Side-chain changes in a helical minibinder against adenylosuccinate lyase

The starting design is a 67-residue minibinder whose two helices lie against a largely helical portion of adenylosuccinate lyase from Lactobacillales. All structures and binding effects described here are computed, not measured.

Target sequence: MLERYSRPEMQQIWSLQNQYQSWLEVEVLACQAWSKVGEVPEADALKITENASFTTERVQELEKVTKHDVVAFTRAVSESLGAERKWVHFGLTSTDVVDYSSGLSFKASRRRFTGRFKRVISNY

Starting design: MEDLEAIIERAELVYKIAARIAEEITEENPDDSDDDGSPRVIAFADVLEELVRDFYERVMERAAEAQ

Predicted complex (target, then binder):
């Protein structure tokens, strides 16, 4: 009974945690990329790489106020940082995370990057 | 303690999101733009693709070793 109850709800929590963790990785990699092209200071990108964090509970609390999951997430991550937080989500405001849950957006992305990402995926 | 399936799923999601970002940036900054910000934004998309590929390869290499 407890095991069955725990499994479905824990799967939901793990899926949401996993989704936010992937968003964090994207944010960190984006800051590193901006740093390599000269838009984000290297010291700030390093601080973000080393220190950026969140909790799923905090994101959910903030979403009640922001009414927007990506805004809630980026705010939660910014709470773990100092002045360098201004670079979180820099240059990504035109990206709509909702489109990534759409099969149409996924197909379009695969066509554009097929040659580079297809080789990496197929090797596993 | 994350399991292998969650780690792989996360890496695939990172790949999907990064591909969408790079696609939107490329669509919004065509090669014939003479905006002085466009070359840096295109360079960003190229660098992001490289960093994500390296990240994905490291994840999949560890996954293969765990099998």
């Amino acid at each position: 009974m407890l095991e069955r109850y725990s499994r479905p709800e824990m799967q939901q929590i793990w899926s949401l945690q996993n989704q936010y963790q992937s968003w964090l990785e994207v944010e960190v990699l984006a800051c590193q990329a901006w740093s390599k092209v000269g838009e984000v200071p290297e010291a700030d990108a390093l601080k973000i790489t080393e220190n950026a964090s969140f909790t799923t509970e905090r994101v959910q609390e903030l979403e009640k106020v922001t009414k927007h999951d990506v805004v809630a997430f980026t705010r939660a991550v910014s709470e773990s940082l100092g002045a360098e937080r201004k670079w979180v989500h820099f240059g990504l405001t035109s990206t709509d995370v909702v489109d990534y849950s759409s099969g149409l957006s996924f197909k379009a992305s695969r066509r554009r990057f097929t040659g580079r990402f297809k080789r990496v995926i197929s090797n596993y | 303690m994350e399991d292998l399936e969650a780690i792989i799923e996360r890496a695939e999601l990172v790949y999907k999101i990064a591909a969408r970002i790079a696609e939107e940036i490329t669509e919004e900054n065509p090669d014939d733009s003479d905006d002085d910000g466009s070359p840096r934004v295109i360079a960003f998309a190229d660098v992001l693709e490289e960093l994500v590929r390296d990240f994905y390869e490291r994840v999949m290499e560890r996954a293969a070793e765990a099998q």

On the binder's first helix, Arg10 hydrogen-bonds to target Asn18, and Val14 rests against target Ser22, Glu25 and Val26. On the second, Phe44 covers target Ala30, Ala33, Trp34 and Leu92, while Leu51 meets target Gln32, Ala33 and Lys36. Every mutation is in the binder. Each mutant is built from and compared with the reference, the best design so far.

In terms of predicted binding, E61R is neither a gain nor a loss. The pose shifts, but neither glutamate nor arginine at this second-helix position makes steady contact with the target, which may explain why the charge reversal is tolerated.

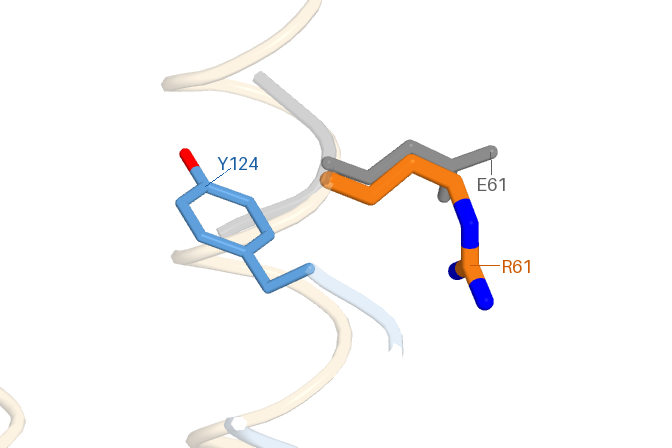
E61R near target Tyr124, with the old side chain in gray, the new one in orange and the target in blue. Dashes in these pictures mark polar contacts in a single prediction; the text goes by what most predictions agree on, which may be fewer bonds.

The computed effect of A19S/F44V/Y56F is strongly unfavorable, and the mutant cannot be placed reliably on the target. In the reference, binder Ala19 and Tyr56 only graze target Ser109 and Val120, respectively, whereas Phe44 covers a broad hydrophobic patch. Valine is probably too short to replace that ring, although the three mutations are not separated.

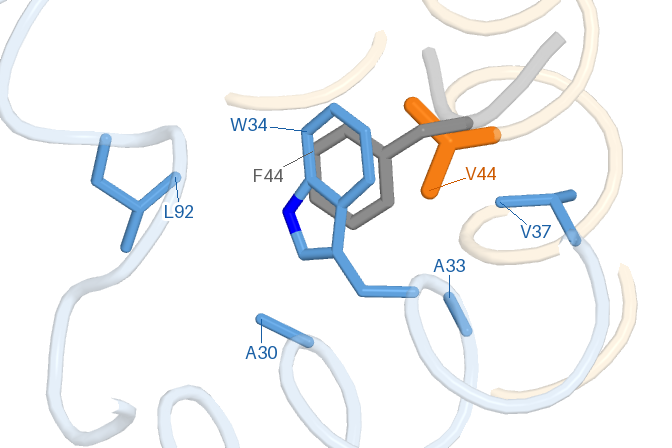
F44V with target Ala30, Ala33, Trp34, Val37 and Leu92.

Y56E sends predicted binding sharply downward, leaving no dependable model of the complex. The tyrosine's marginal contact with target Val120 does not account for so large a loss. A carboxylate may suit these nonpolar surroundings poorly, or the ring may support the binder's own fold.

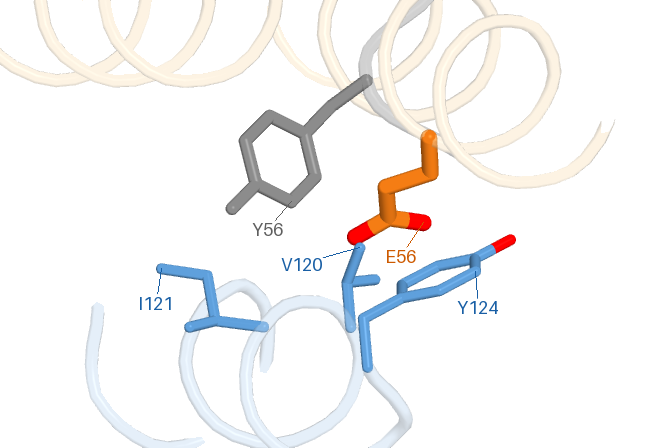
Y56E laid onto the reference pose, with target Val120, Ile121 and Tyr124.

The binder bearing V52W is expected to hold the target far less well than the reference, and its placement is uncertain. Val52, on the second helix, only brushes target Leu29. The much larger indole plausibly finds no room there.

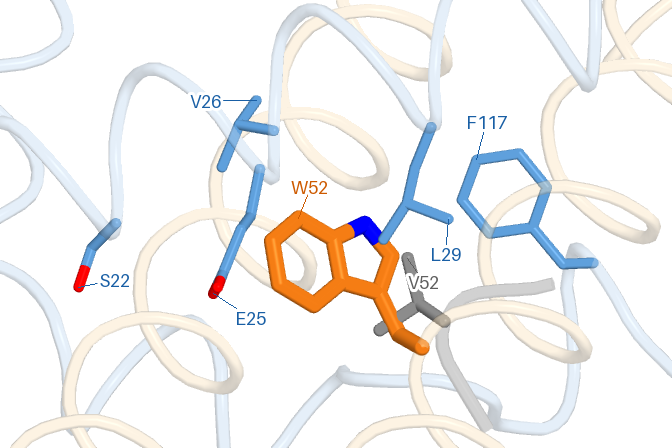
V52W with target Ser22, Glu25, Val26, Leu29 and Phe117.

V14T is predicted to favor binding, and this mutant becomes the reference. Threonine keeps the size and branching of valine but exchanges a methyl for a hydroxyl. It retains the contact with target Glu25, gives up the close fit against Val26 and hydrogen-bonds to Ser22, so it appears better matched to this partly polar spot. As the pose shifts, binder Arg10 gains a backbone hydrogen bond with target Ser22, and binder Val52 settles against target Leu29.

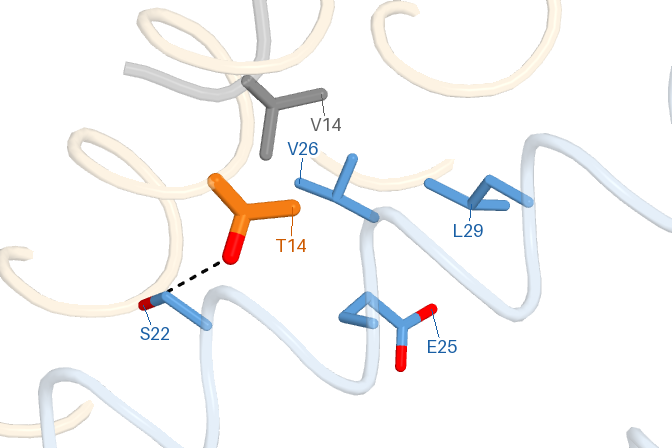
V14T with target Ser22, Glu25, Val26 and Leu29.

In modelled binding, I42M/A43V/L51A is a large step backward, with no reliable docked arrangement. Of these second-helix residues, Ile42 has no steady target contact and Ala43 only skims target Val37. Leu51 lies against target Gln32, Ala33 and Lys36, so its truncation is the likeliest cause, though it is not tested alone.

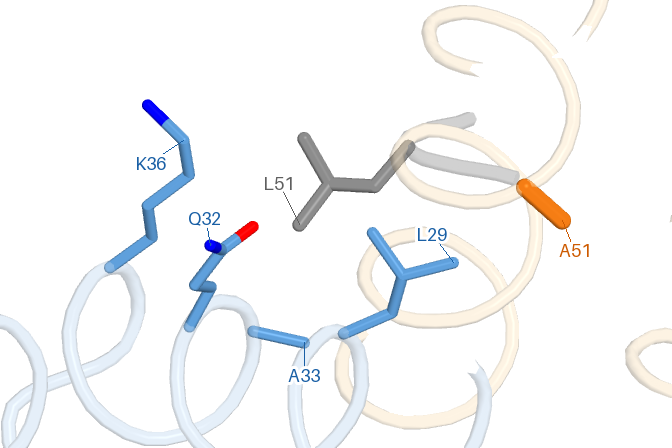
L51A laid onto the reference pose, with target Leu29, Gln32, Ala33 and Lys36.

The predicted effect of A6R is essentially null. Ala6, early in the first helix, has no steady contact in the current reference. Arginine reaches target Trp14 and Asn18 in a shifted pose, but apparently touches them too lightly to matter.

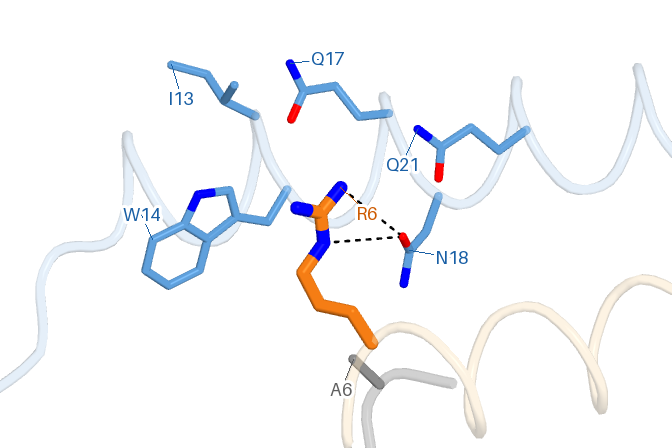
A6R with target Ile13, Trp14, Gln17, Asn18 and Gln21.

V41I moves computed binding in no clear direction. Both side chains make only glancing contact with target Trp34, so the extra carbon seems to add little. The pose shifts, and neighboring binder Arg40 loses its contact with target Val37.

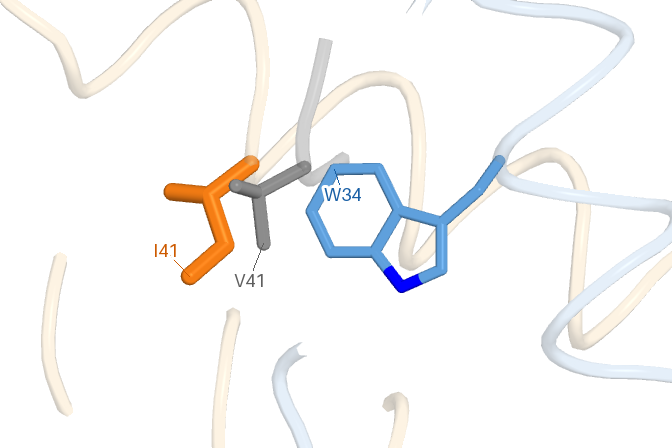
V41I beside target Trp34.

The binder bearing Y15F is predicted to bind less well than the reference. Tyr15 touches target Ile121 in the starting design, but has no steady contact in the current reference, and neither does phenylalanine. The pose shifts and binder Thr14 gains a hydrogen bond to target Glu25. These contacts do not explain why removing the hydroxyl is costly.

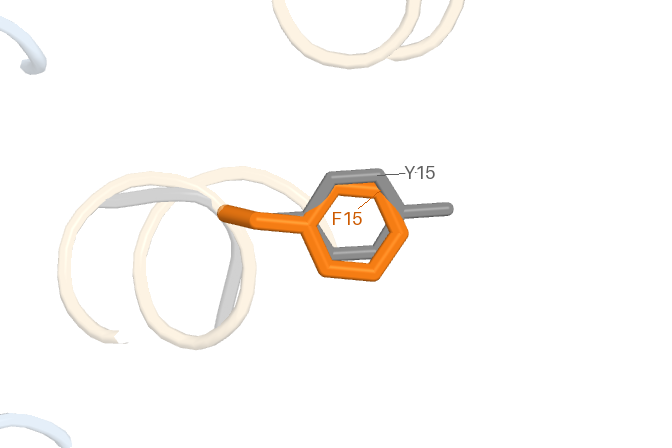
Y15F, with the reference binder laid onto the new pose and no target residue close enough to draw.

L4P/L13R/A18L strongly disfavors binding in the prediction, and no trustworthy pose emerges. Each mutation could harm the first helix or its fit. Proline replaces the noncontacting Leu4 and may disrupt the backbone, arginine puts a charge where Leu13 rests against target Gln19 and Ser22, and leucine adds bulk where Ala18 just reaches target Val26.

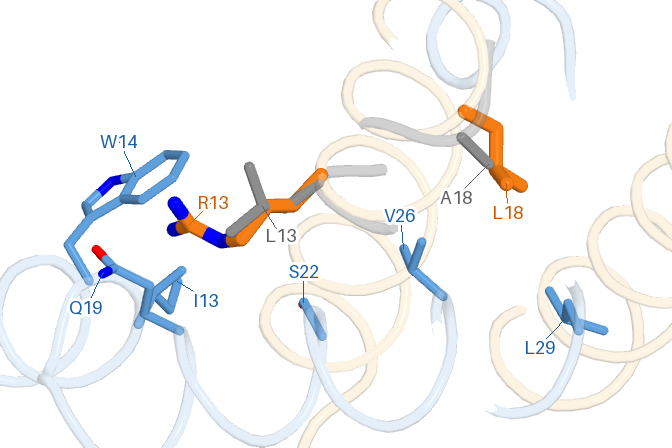
L13R and A18L laid onto the reference pose, with target Ile13, Trp14, Gln19, Ser22, Val26 and Leu29.

For predicted binding, E49K is level with the reference. Glu49 forms a salt bridge with target Arg116 in the starting design, but has no steady partner in the current reference, so reversing its charge probably sacrifices little. Lysine finds no partner either. The shifted pose brings binder Glu24 near the like-charged target Asp96.

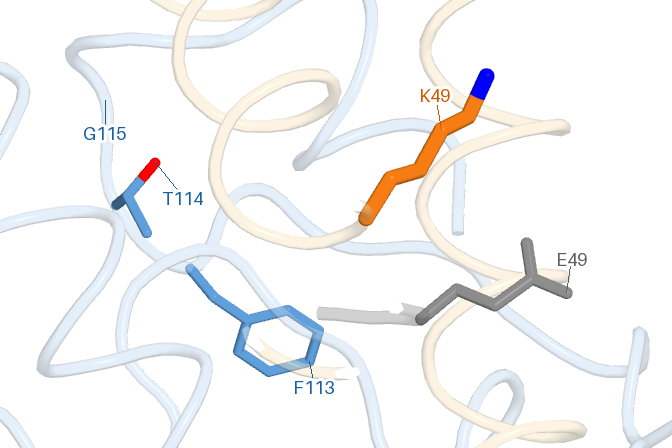
E49K with target Phe113, Thr114 and Gly115.

The computed effect of E27K/F44I/E49L is very unfavorable, and the binder's position is left unresolved. Binder Glu27 and Glu49 lack steady contacts, which points to the loss of Phe44 from target Ala30, Ala33, Trp34 and Leu92. Both mutants with a smaller, branched residue at position 44 fare badly, although neither isolates that change.

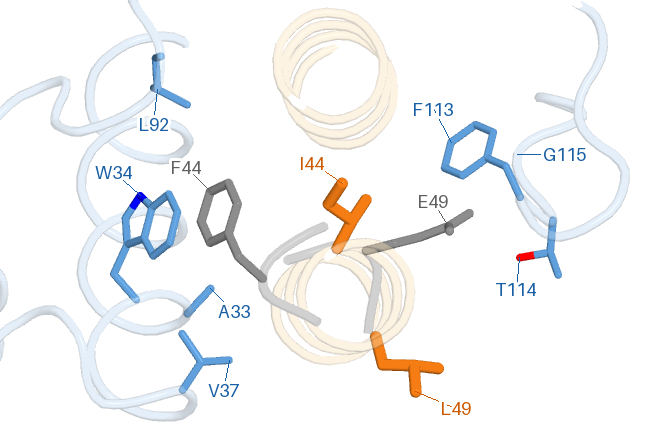
F44I and E49L laid onto the reference pose, with target Ala33, Trp34, Val37, Leu92, Phe113, Thr114 and Gly115.

M1N/E5D/A19K moves predicted binding upward, and this mutant, which retains V14T, becomes the reference. None of the three positions, at the N-terminus and in the first helix, contacts the target steadily before or after. In the shifted pose, binder Thr14 hydrogen-bonds to target Glu25, Lys16 meets target Tyr124 and Ile17 meets target Phe117, while binder Phe44 leaves target Leu92. The benefit seems indirect and cannot be assigned to one mutation.

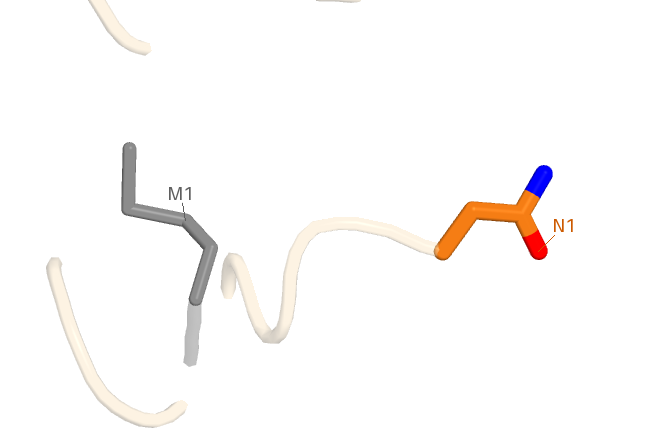
M1N, with the previous reference laid onto the new pose and no target residue close enough to draw.

The binder bearing A18L alone is expected to bind far more weakly than the reference, and has no well-defined pose. Alanine makes only light contact with target Val26, and the loss suggests that leucine is difficult to fit there without rearrangement.

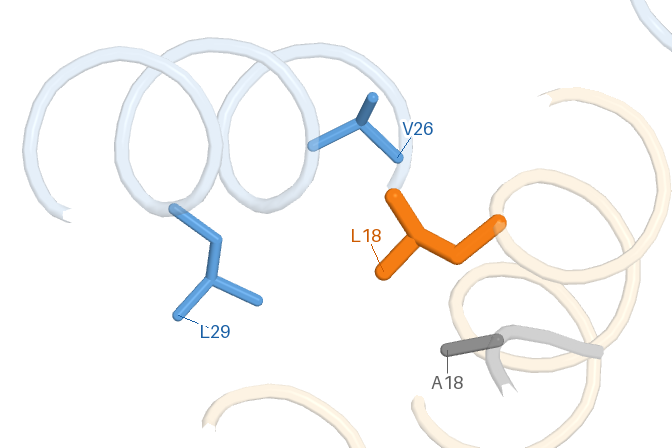
A18L with target Val26 and Leu29.

A18L/V47I/V59Q disfavors modelled binding, though less severely than A18L alone. In a shifted pose, Leu18 now fits against target Val26 and Leu29, and binder Leu48 gains contact with target Ala33. Ile47 keeps valine's contacts with target Ala33 and Lys36, and position 59 has no steady contact as either residue. The accompanying mutations may help accommodate leucine, but the added contacts bring no net gain.

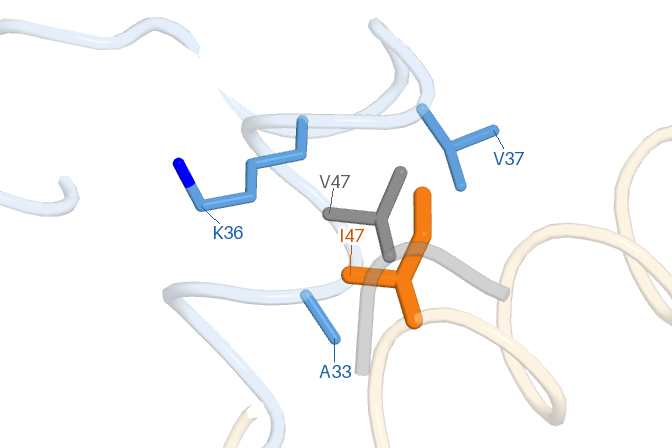
V47I with target Ala33, Lys36 and Val37.

V59Q alone has a neutral influence on predicted binding. Neither side chain engages the target steadily from this part of the second helix. The hydrogen bond between binder Thr14 and target Glu25 disappears without evident cost, suggesting that it is dispensable.

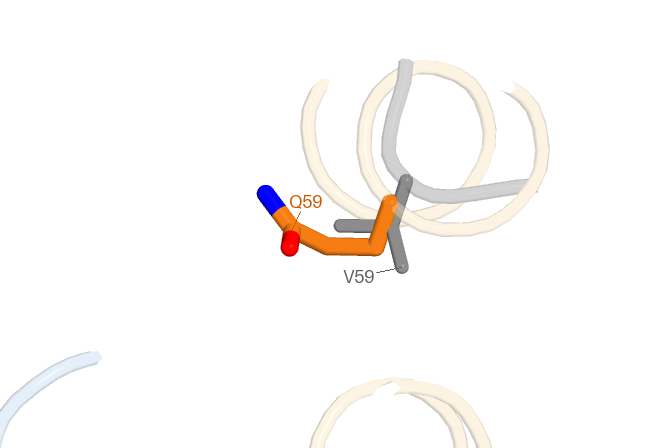
V59Q, with no target residue close enough to draw.

The best design overall is M1N/E5D/V14T/A19K, which has a confidently modelled interface and is predicted to bind better than the starting design.

Final design: NEDLDAIIERAELTYKIAKRIAEEITEENPDDSDDDGSPRVIAFADVLEELVRDFYERVMERAAEAQ

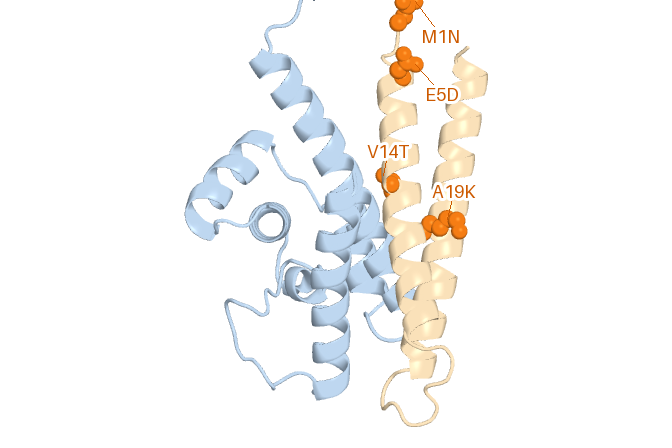
The final complex, with the target in pale blue, the binder in pale orange and side chains that differ from the start as orange spheres.

The predictions favor a binder that covers the target helix running from Asn18 to Val37 with side chains of closely matched size. At its polar end, binder Arg10 hydrogen-bonds to target Asn18 and Ser22, beside binder Leu13. Position 14 prefers threonine to valine, probably for its bond to Ser22, and this is the only gain traced to a single mutation. Further along, the nonpolar binder residues Phe44, Val47, Leu48, Leu51, Val52 and Phe55 cover the stretch from target Glu25 to Lys36, and binder Arg40 pairs with target Glu39.

In the final model, the target's C-terminal region supplies a second surface. Binder Ile17 and Ile21 lie against its hydrophobic residues, including Phe117, while binder Glu24 and Glu28 form salt bridges with target Arg116, and Glu24 also with Arg119. These positions appear to suit nonpolar and acidic side chains, respectively, although none is varied here.

The predictions also favor keeping Ala18 small, Val52 modest in size, and tyrosine at positions 15 and 56. Shrinking Phe44 or Leu51, charging Leu13 and placing proline in the first helix look risky, on the evidence of combined mutants only. The single substitutions tried at positions 6, 41, 49, 59 and 61 are tolerated but offer no predicted benefit.